Changing a Minibinder Against a Hotdog Fold Thioesterase

The surface covered by this binder was a stretch of β-sheet, partly hydrophobic and bordered by charged loops, on a hotdog fold thioesterase from an Alphaproteobacteria bacterium. All structures and binding changes described here were computed, and none was observed experimentally.

Target sequence: MTDKPSNIAIAQTLFNADPAVNDLGLELVASEPGAVTIALVVEDRHLNFNGTCHGGVIFTLADTAFGLAGNTHGIVAAGINTSISYHAGSKAGDRLVARATETTRSRSLGTYYVEVHRSDGKIVATLTGTGFITGDKHDLDSDKYQPIQKN

Starting binder, 94 residues: SGLSAALKRAAGGSPERFLQIMEERLEDALREARETGEESEENIRLLEQELEKLRAFRAAGGASMSEAEARAVFDASSAFFSNILSVLEELRQQ

Predicted structure:
């Protein structure tokens, strides 16, 4: 087993370093090798003009889970394709949970499936994503990561 | 970000070298996918698309473009290409 940074340390570091994602109020819930869970409590500021959670917010929630899941192995990965389908709405007060899991992983590519659920169990959205694995190892002590962690 | 730091280290501070390394990694991945037969045709097409975009970007003088200039001309919807643009901006400011 590796003595490199744990998957939760990697996920937490990358999550904390993303100010746009953190500005939406996303919560990192769990991380395992190839799997990440992110949550959001829907607030008025997340709503579209029809009073339901904006599709872009739901996408950001799912995409964040995908991107983090691809990086849990300690090797740098970045998305090259995503596809999302929306199945139900949500409104202020709902807690949305995105669970990303790794479907396949080769030397150069990883594929991921994300389900976004409401607290009542209904599936709000599904996303599939493909990540390119660059081969570089994460360096969690980099100065570029650390300024955001100090807030 | 940490992605930026790792990739910048590989490039030794040079925007053009950074782009060369990224192109070589896409080329190696595509070659391996074609040789092993272990990747789907869809995944091969995704790699081809990213490689073609990166090649076009380099041919247009991308190592010297600001992030704003690059985003005005090139499709930066993928996180991979968007991260490349961010790393280039950081390298130019050092």
């Amino acid at each position: 087993m590796t003595d490199k940074p744990s998957n939760i340390a990697i996920a937490q570091t990358l999550f904390n370093a993303d100010p746009a994602v953190n500005d939406l109020g996303l919560e990192l819930v769990a991380s395992e090798p190839g799997a990440v869970t992110i949550a959001l409590v829907v607030e008025d500021r997340h709503l579209n003009f029809n009073g339901t959670c904006h599709g872009g917010v739901i996408f950001t929630l799912a995409d964040t889970a995908f991107g983090l899941a691809g990086n849990t192995h300690g090797i740098v990965a970045a998305g090259i394709n995503t596809s999302i389908s929306y199945h139900a709405g949500s409104k202020a007060g709902d807690r949305l949970v995105a669970r990303a899991t790794e479907t396949t992983r080769s030397r150069s590519l990883g594929t991921y499936y994300v389900e976004v659920h409401r607290s009542d169990g209904k599936i709000v959205a599904t996303l599939t994503g493909t990540g390119f694995i660059t081969g570089d190892k994460h360096d969690l002590d980099s100065d570029k990561y650390q300024p955001i962690q100090k807030n | 970000s940490g992605l930026s730091a790792a990739l910048k280290r590989a490039a030794g501070g040079s925007p053009e070298r950074f782009l060369q390394i990224m192109e070589e990694r896409l080329e190696d991945a595509l070659r391996e996918a074609r040789e092993t037969g272990e990747e789907s045709e869809e995944n091969i097409r995704l790699l081809e698309q990213e490689l073609e975009k990166l090649r076009a970007f380099r041919a247009a003088g991308g190592a010297s473009m600001s992030e704003a200039e690059a985003r005005a001309v090139f499709d930066a919807s993928s996180a991979f290409f968007s991260n490349i643009l961010s790393v280039l901006e950081e390298l130019r400011q050092q």

Initially, binder helices 2 and 3 rested on target I80, L109 and F132, while the backbone of binder A79 and F80 hydrogen-bonded to target G79. Helix 1 faced the target loop carrying D136, D139 and K144. Each mutant was compared with the baseline, the best design up to that point. Below, target residues are labelled as such, and all others belong to the binder.

With N43L and L46F, predicted recognition of the target was much poorer. In helix 3, N43 had packed against target L109, and L46 against target N81 and T130. The mutant could not be placed reliably, so crowding by the larger phenylalanine was only a possibility.

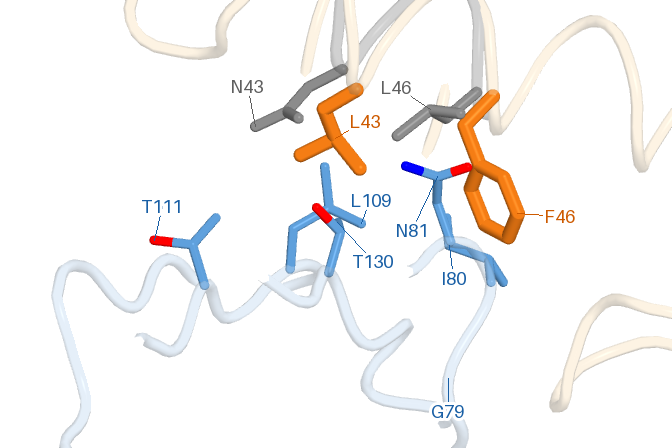
N43L and L46F overlaid on the earlier pose near target N81, L109 and T130, with old side chains gray, new ones orange and target residues blue. In every panel, a dashed line is a polar contact in that particular model; the description keeps to bonds found in a majority of the models.

A5F with A29L signalled a possible large loss of predicted affinity. A5, in helix 1, had lacked a steady contact, whereas A29, in helix 2, had lain against target F132. Leucine may have been too bulky there, but no dependable pose emerged to check this.

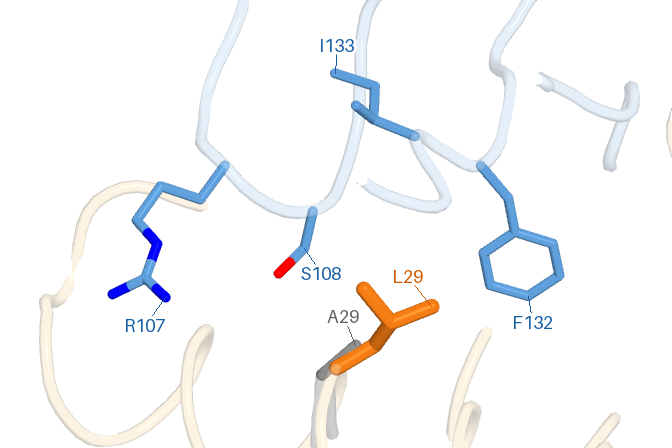
A29L near target R107 and F132.

For R25K with A29Q, the modelled interface bound far worse, and its geometry was uncertain. R25, in helix 2, had formed a salt bridge with target D136 and a hydrogen bond to the backbone of target T134. Lysine kept the charge but lacked arginine's broad hydrogen-bonding group, while glutamine brought a polar amide to a hydrophobic contact.

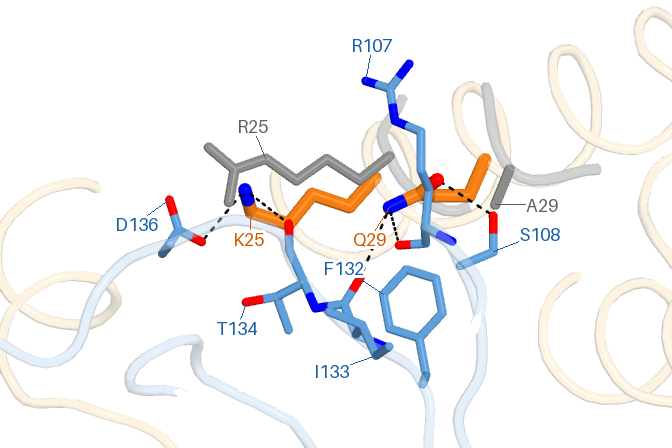
R25K and A29Q near target F132, T134 and D136.

The mutant combining A5D, R25Y, E50F and E90D was predicted to be a much weaker binder. It removed the charge facing target D136 and replaced E50, which had packed from helix 3 against target I80. E90 had only grazed target K144. Without a credible pose, the cause stayed open.

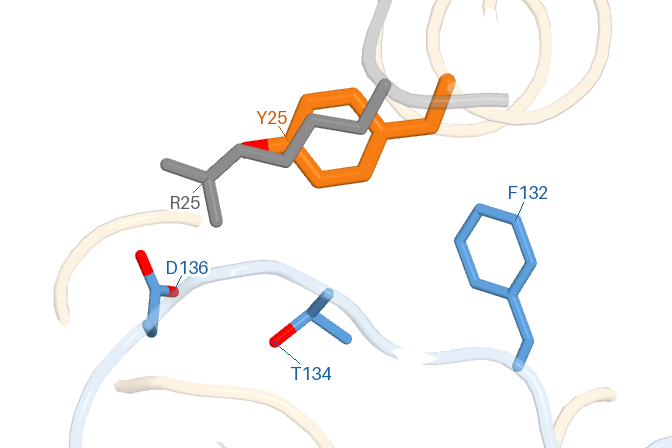
R25Y beside target F132, T134 and D136.

A5G, D28H, A29R and Q94E together were expected to weaken the complex greatly. R29 kept alanine's packing on target F132 and added hydrogen bonds to the backbone of target I133 and T134. The other changed positions had no steady contact before or after, so the contacts did not explain the loss.

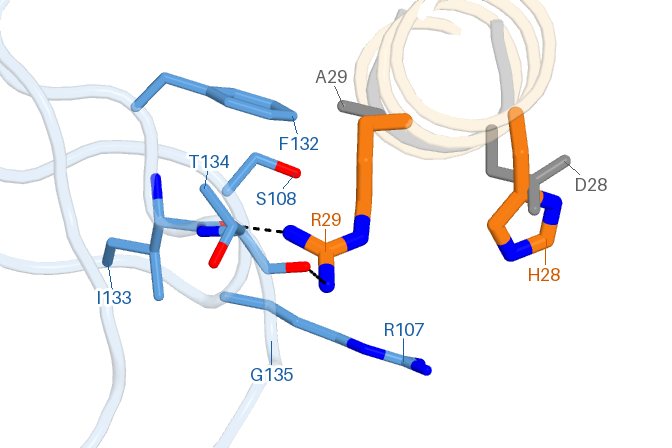
A29R and D28H near target R107, F132, I133 and T134.

With A5P, A10K, F80L and S82R, predicted recognition improved. In helix 1, P5 now packed on target D139 and K10 formed a salt bridge with target D136, where neither alanine had held a contact. S4 gained a hydrogen bond to that aspartate as L7 left it. L80 preserved phenylalanine's backbone bonding and its packing on target A78, I80 and F132, while position 82 remained without a steady partner. Better anchoring of helix 1 was plausible, though no change was tested alone. All four entered the baseline.

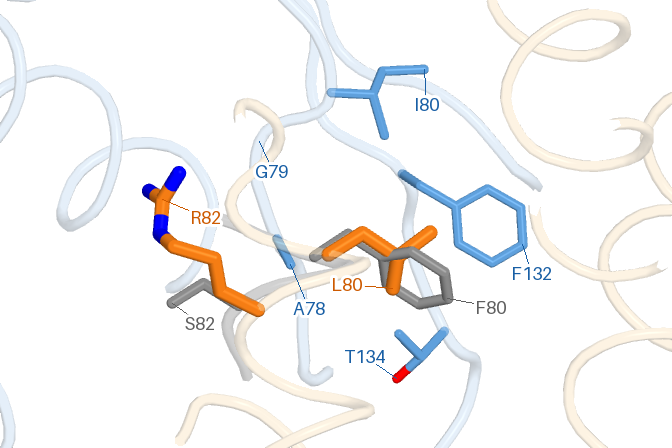
F80L and S82R near target A78, G79, I80 and F132.

L3I with R25Y pointed to a steep drop in computed affinity. Position 3, near the N-terminus, touched the target only lightly in either form. Y25 packed on target F132, T134 and D136 and hydrogen-bonded to the aspartate, but arginine's salt bridge and backbone bond were gone. The binder shifted, and S4 lost target D136. Aromatic packing seemed a poor substitute for arginine's polar contacts.

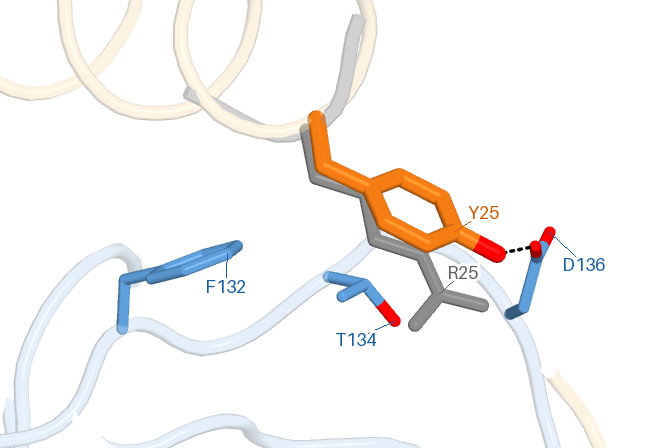
R25Y near target F132, T134 and D136, with the old binder overlaid on the new pose.

For P5N with L26W, the interface was predicted to bind much worse. N5 gave up proline's packing on target D139 and merely brushed target K144. In helix 2, W26 reached target I80 as well as leucine's partner, target F132, and L7 returned to target D136. Either losing proline or accommodating the large indole could have outweighed these additions.

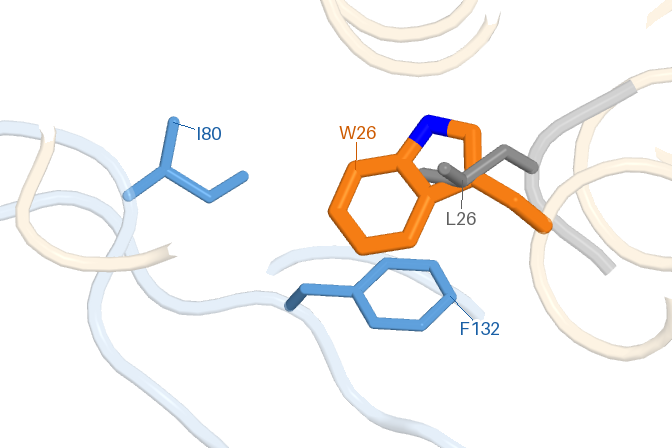
L26W beside target I80 and F132.

The L3Q, D28Y, N43Q and S78I mutant was a far weaker binder in the model. Q3 stayed peripheral, while Q43 and I78 retained packing on target L109 and I80, respectively. Y28 turned a glancing contact with target R107 into a hydrogen bond, and E90 paired with target K144. However, S4's hydrogen bond and K10's salt bridge to target D136 disappeared, perhaps a greater cost.

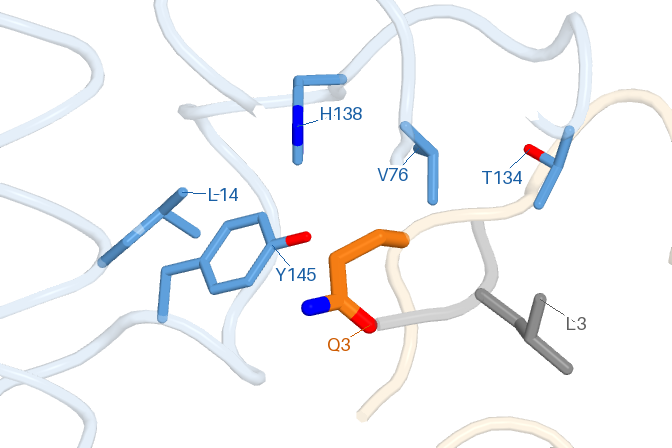
L3Q near target V76 and Y145.

P5E, R25Y, L46E and E50V were expected to destabilize the complex severely, and no reliable pose was found. The replaced residues had contacted target D139, D136, N81 and I80, respectively. Placing glutamate near target D139, or at leucine's packing site, may have contributed.

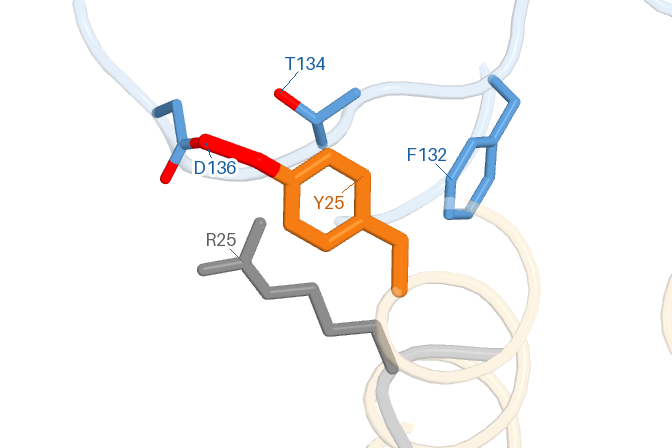
R25Y near target F132, T134 and D136.

With G2V and R9K, recognition was predicted to be better. Glycine had only skimmed target V76 and K144, whereas valine's branched hydrocarbon packed against target L14 and V76. Position 9 had no steady contact on either side of this comparison. P5 gained packing on target Y145, and L7 displaced S4 as a partner of target D136. The new hydrophobic contact was the likelier explanation, and both changes joined the baseline.

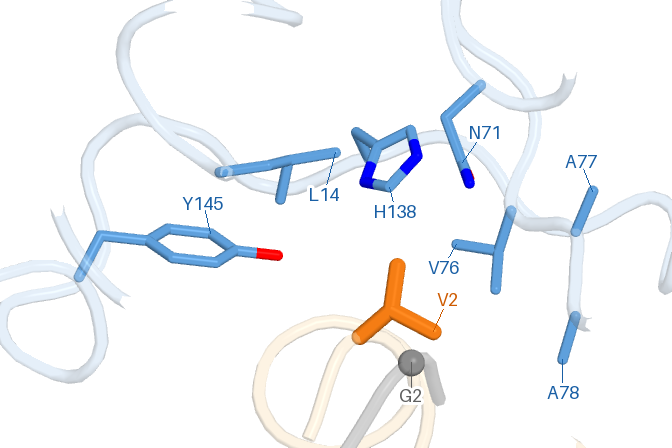
G2V near target L14 and V76.

K8R, K10L, R82E and E90D suggested a loss of predicted affinity. R8, like lysine, held a positive charge beside target K144, and L10 forfeited the salt bridge to target D136. V2 lost target L14, and E82 lacked arginine's faint contact with target D63. A new salt bridge from D90 to target K144 apparently did not compensate.

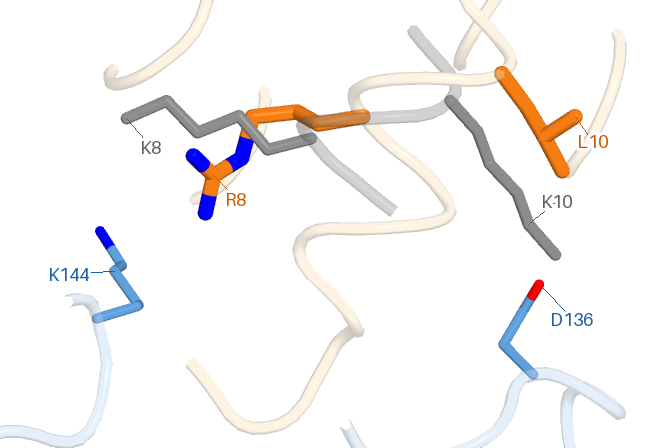
K8R and K10L near target K144 and D136.

For K8E with E32Y, the modelled interface bound better. The charge reversal in helix 1 turned a like-charge encounter with target K144 into a salt bridge. In helix 2, Y32 kept glutamate's packing on target R107 but surrendered its salt bridge. Relief of repulsion probably helped, although aromatic rings also sit well against arginine. Both changes were carried into the baseline.

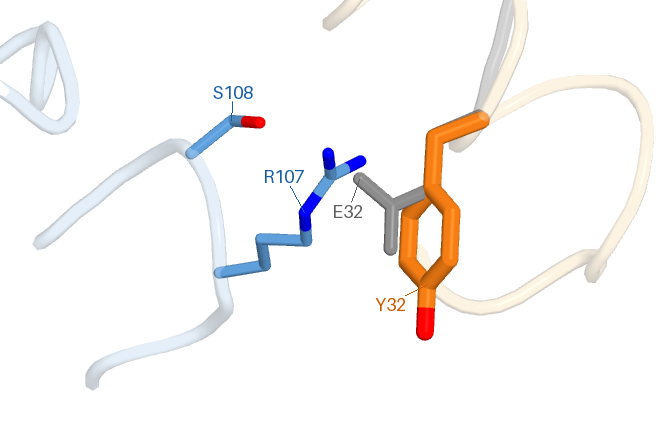
E32Y beside target R107 and S108.

P5A, K10A, Y32E and L80F, all reversions, gave a much weaker predicted binder. E32 recovered its salt bridge with target R107, and F80 matched leucine's contacts, but A5 lost target S142 and A10 lost target D136. Elsewhere, V2 gained packing on target V76 and H138, while K9 lost a salt bridge it had by then formed with target D139. S78's packing on target I80 and A79's backbone bond to target G79 also vanished, suggesting loosening at both helix 1 and the sheet.

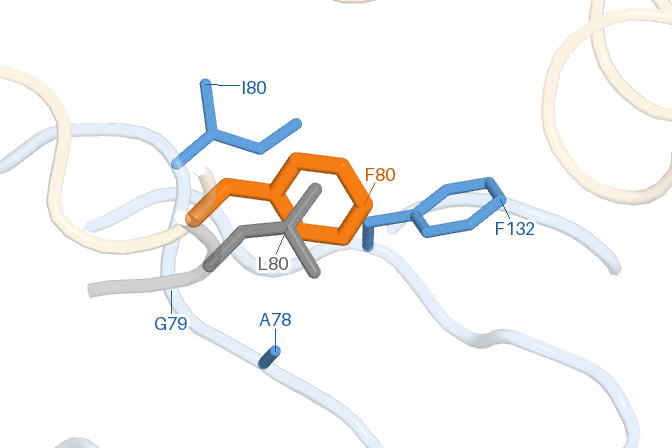
L80F near target A78, G79, I80 and F132.

P5G with E50D was expected to weaken the complex sharply. Glycine removed the rigid ring that had packed on target S142, K144 and Y145, and aspartate shortened the side chain lying on target I80. Either might have mattered, but the pose was too uncertain to tell.

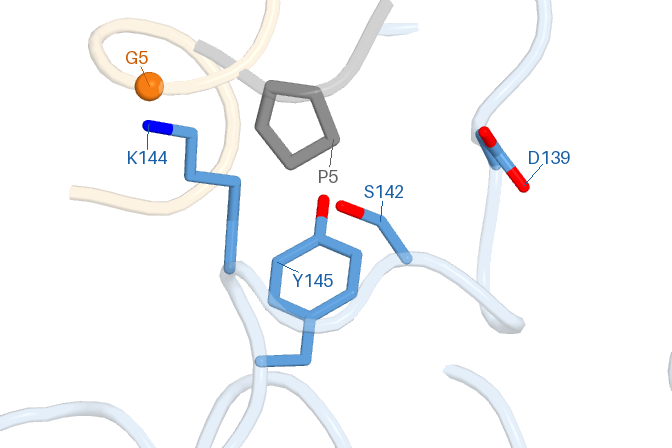
P5G overlaid on the earlier pose near target S142, K144 and Y145.

With S4D, A29G, L46E and E50D, computed recognition was far poorer, with no trustworthy placement. S4 had scarcely met target K144, but the other changes trimmed or charged the surfaces packing on target F132, N81, T130 and I80. Glycine could also have destabilized helix 2.

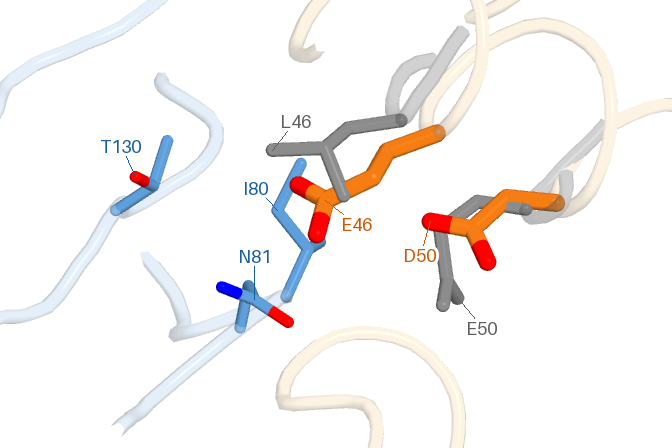
L46E and E50D overlaid on the earlier pose near target I80, N81 and T130.

The best design was therefore the K8E and E32Y mutant, which also carried G2V, A5P, R9K, A10K, F80L and S82R. It had a confidently modelled interface and was predicted to bind far better than the starting design.

Final binder: SVLSPALEKKAGGSPERFLQIMEERLEDALRYARETGEESEENIRLLEQELEKLRAFRAAGGASMSEAEARAVFDASSALFRNILSVLEELRQQ

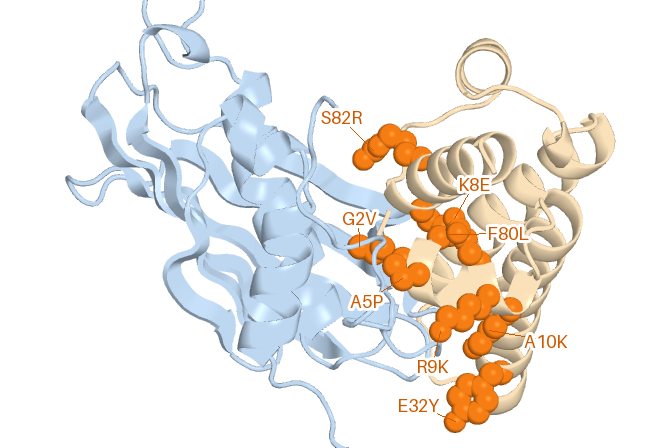
The final complex, with the target pale blue, the binder pale orange and side chains differing from the start as orange spheres.

Because changes always came in groups, individual preferences remained inferences. On the sheet, the predictions favored leucines at 26, 46, 47 and 80 and a small alanine at 29, together covering target I80, N81, L109, T130 and F132. They favored keeping E50 against target I80 and the backbone of 79 and 80 paired with target G79.

Around that core, they favored valine at 2 for target L14, proline at 5 for target S142 to Y145, and tyrosine at 32 beside target R107. Charges were best complementary: R25 and K10 for target D136, K9 for target D139, and E8 for target K144. The predictions argued against positive charge at 8, replacing P5, K10, R25, A29, L46 or E50, and treating extra bulk or hydrogen bonds as gains in themselves.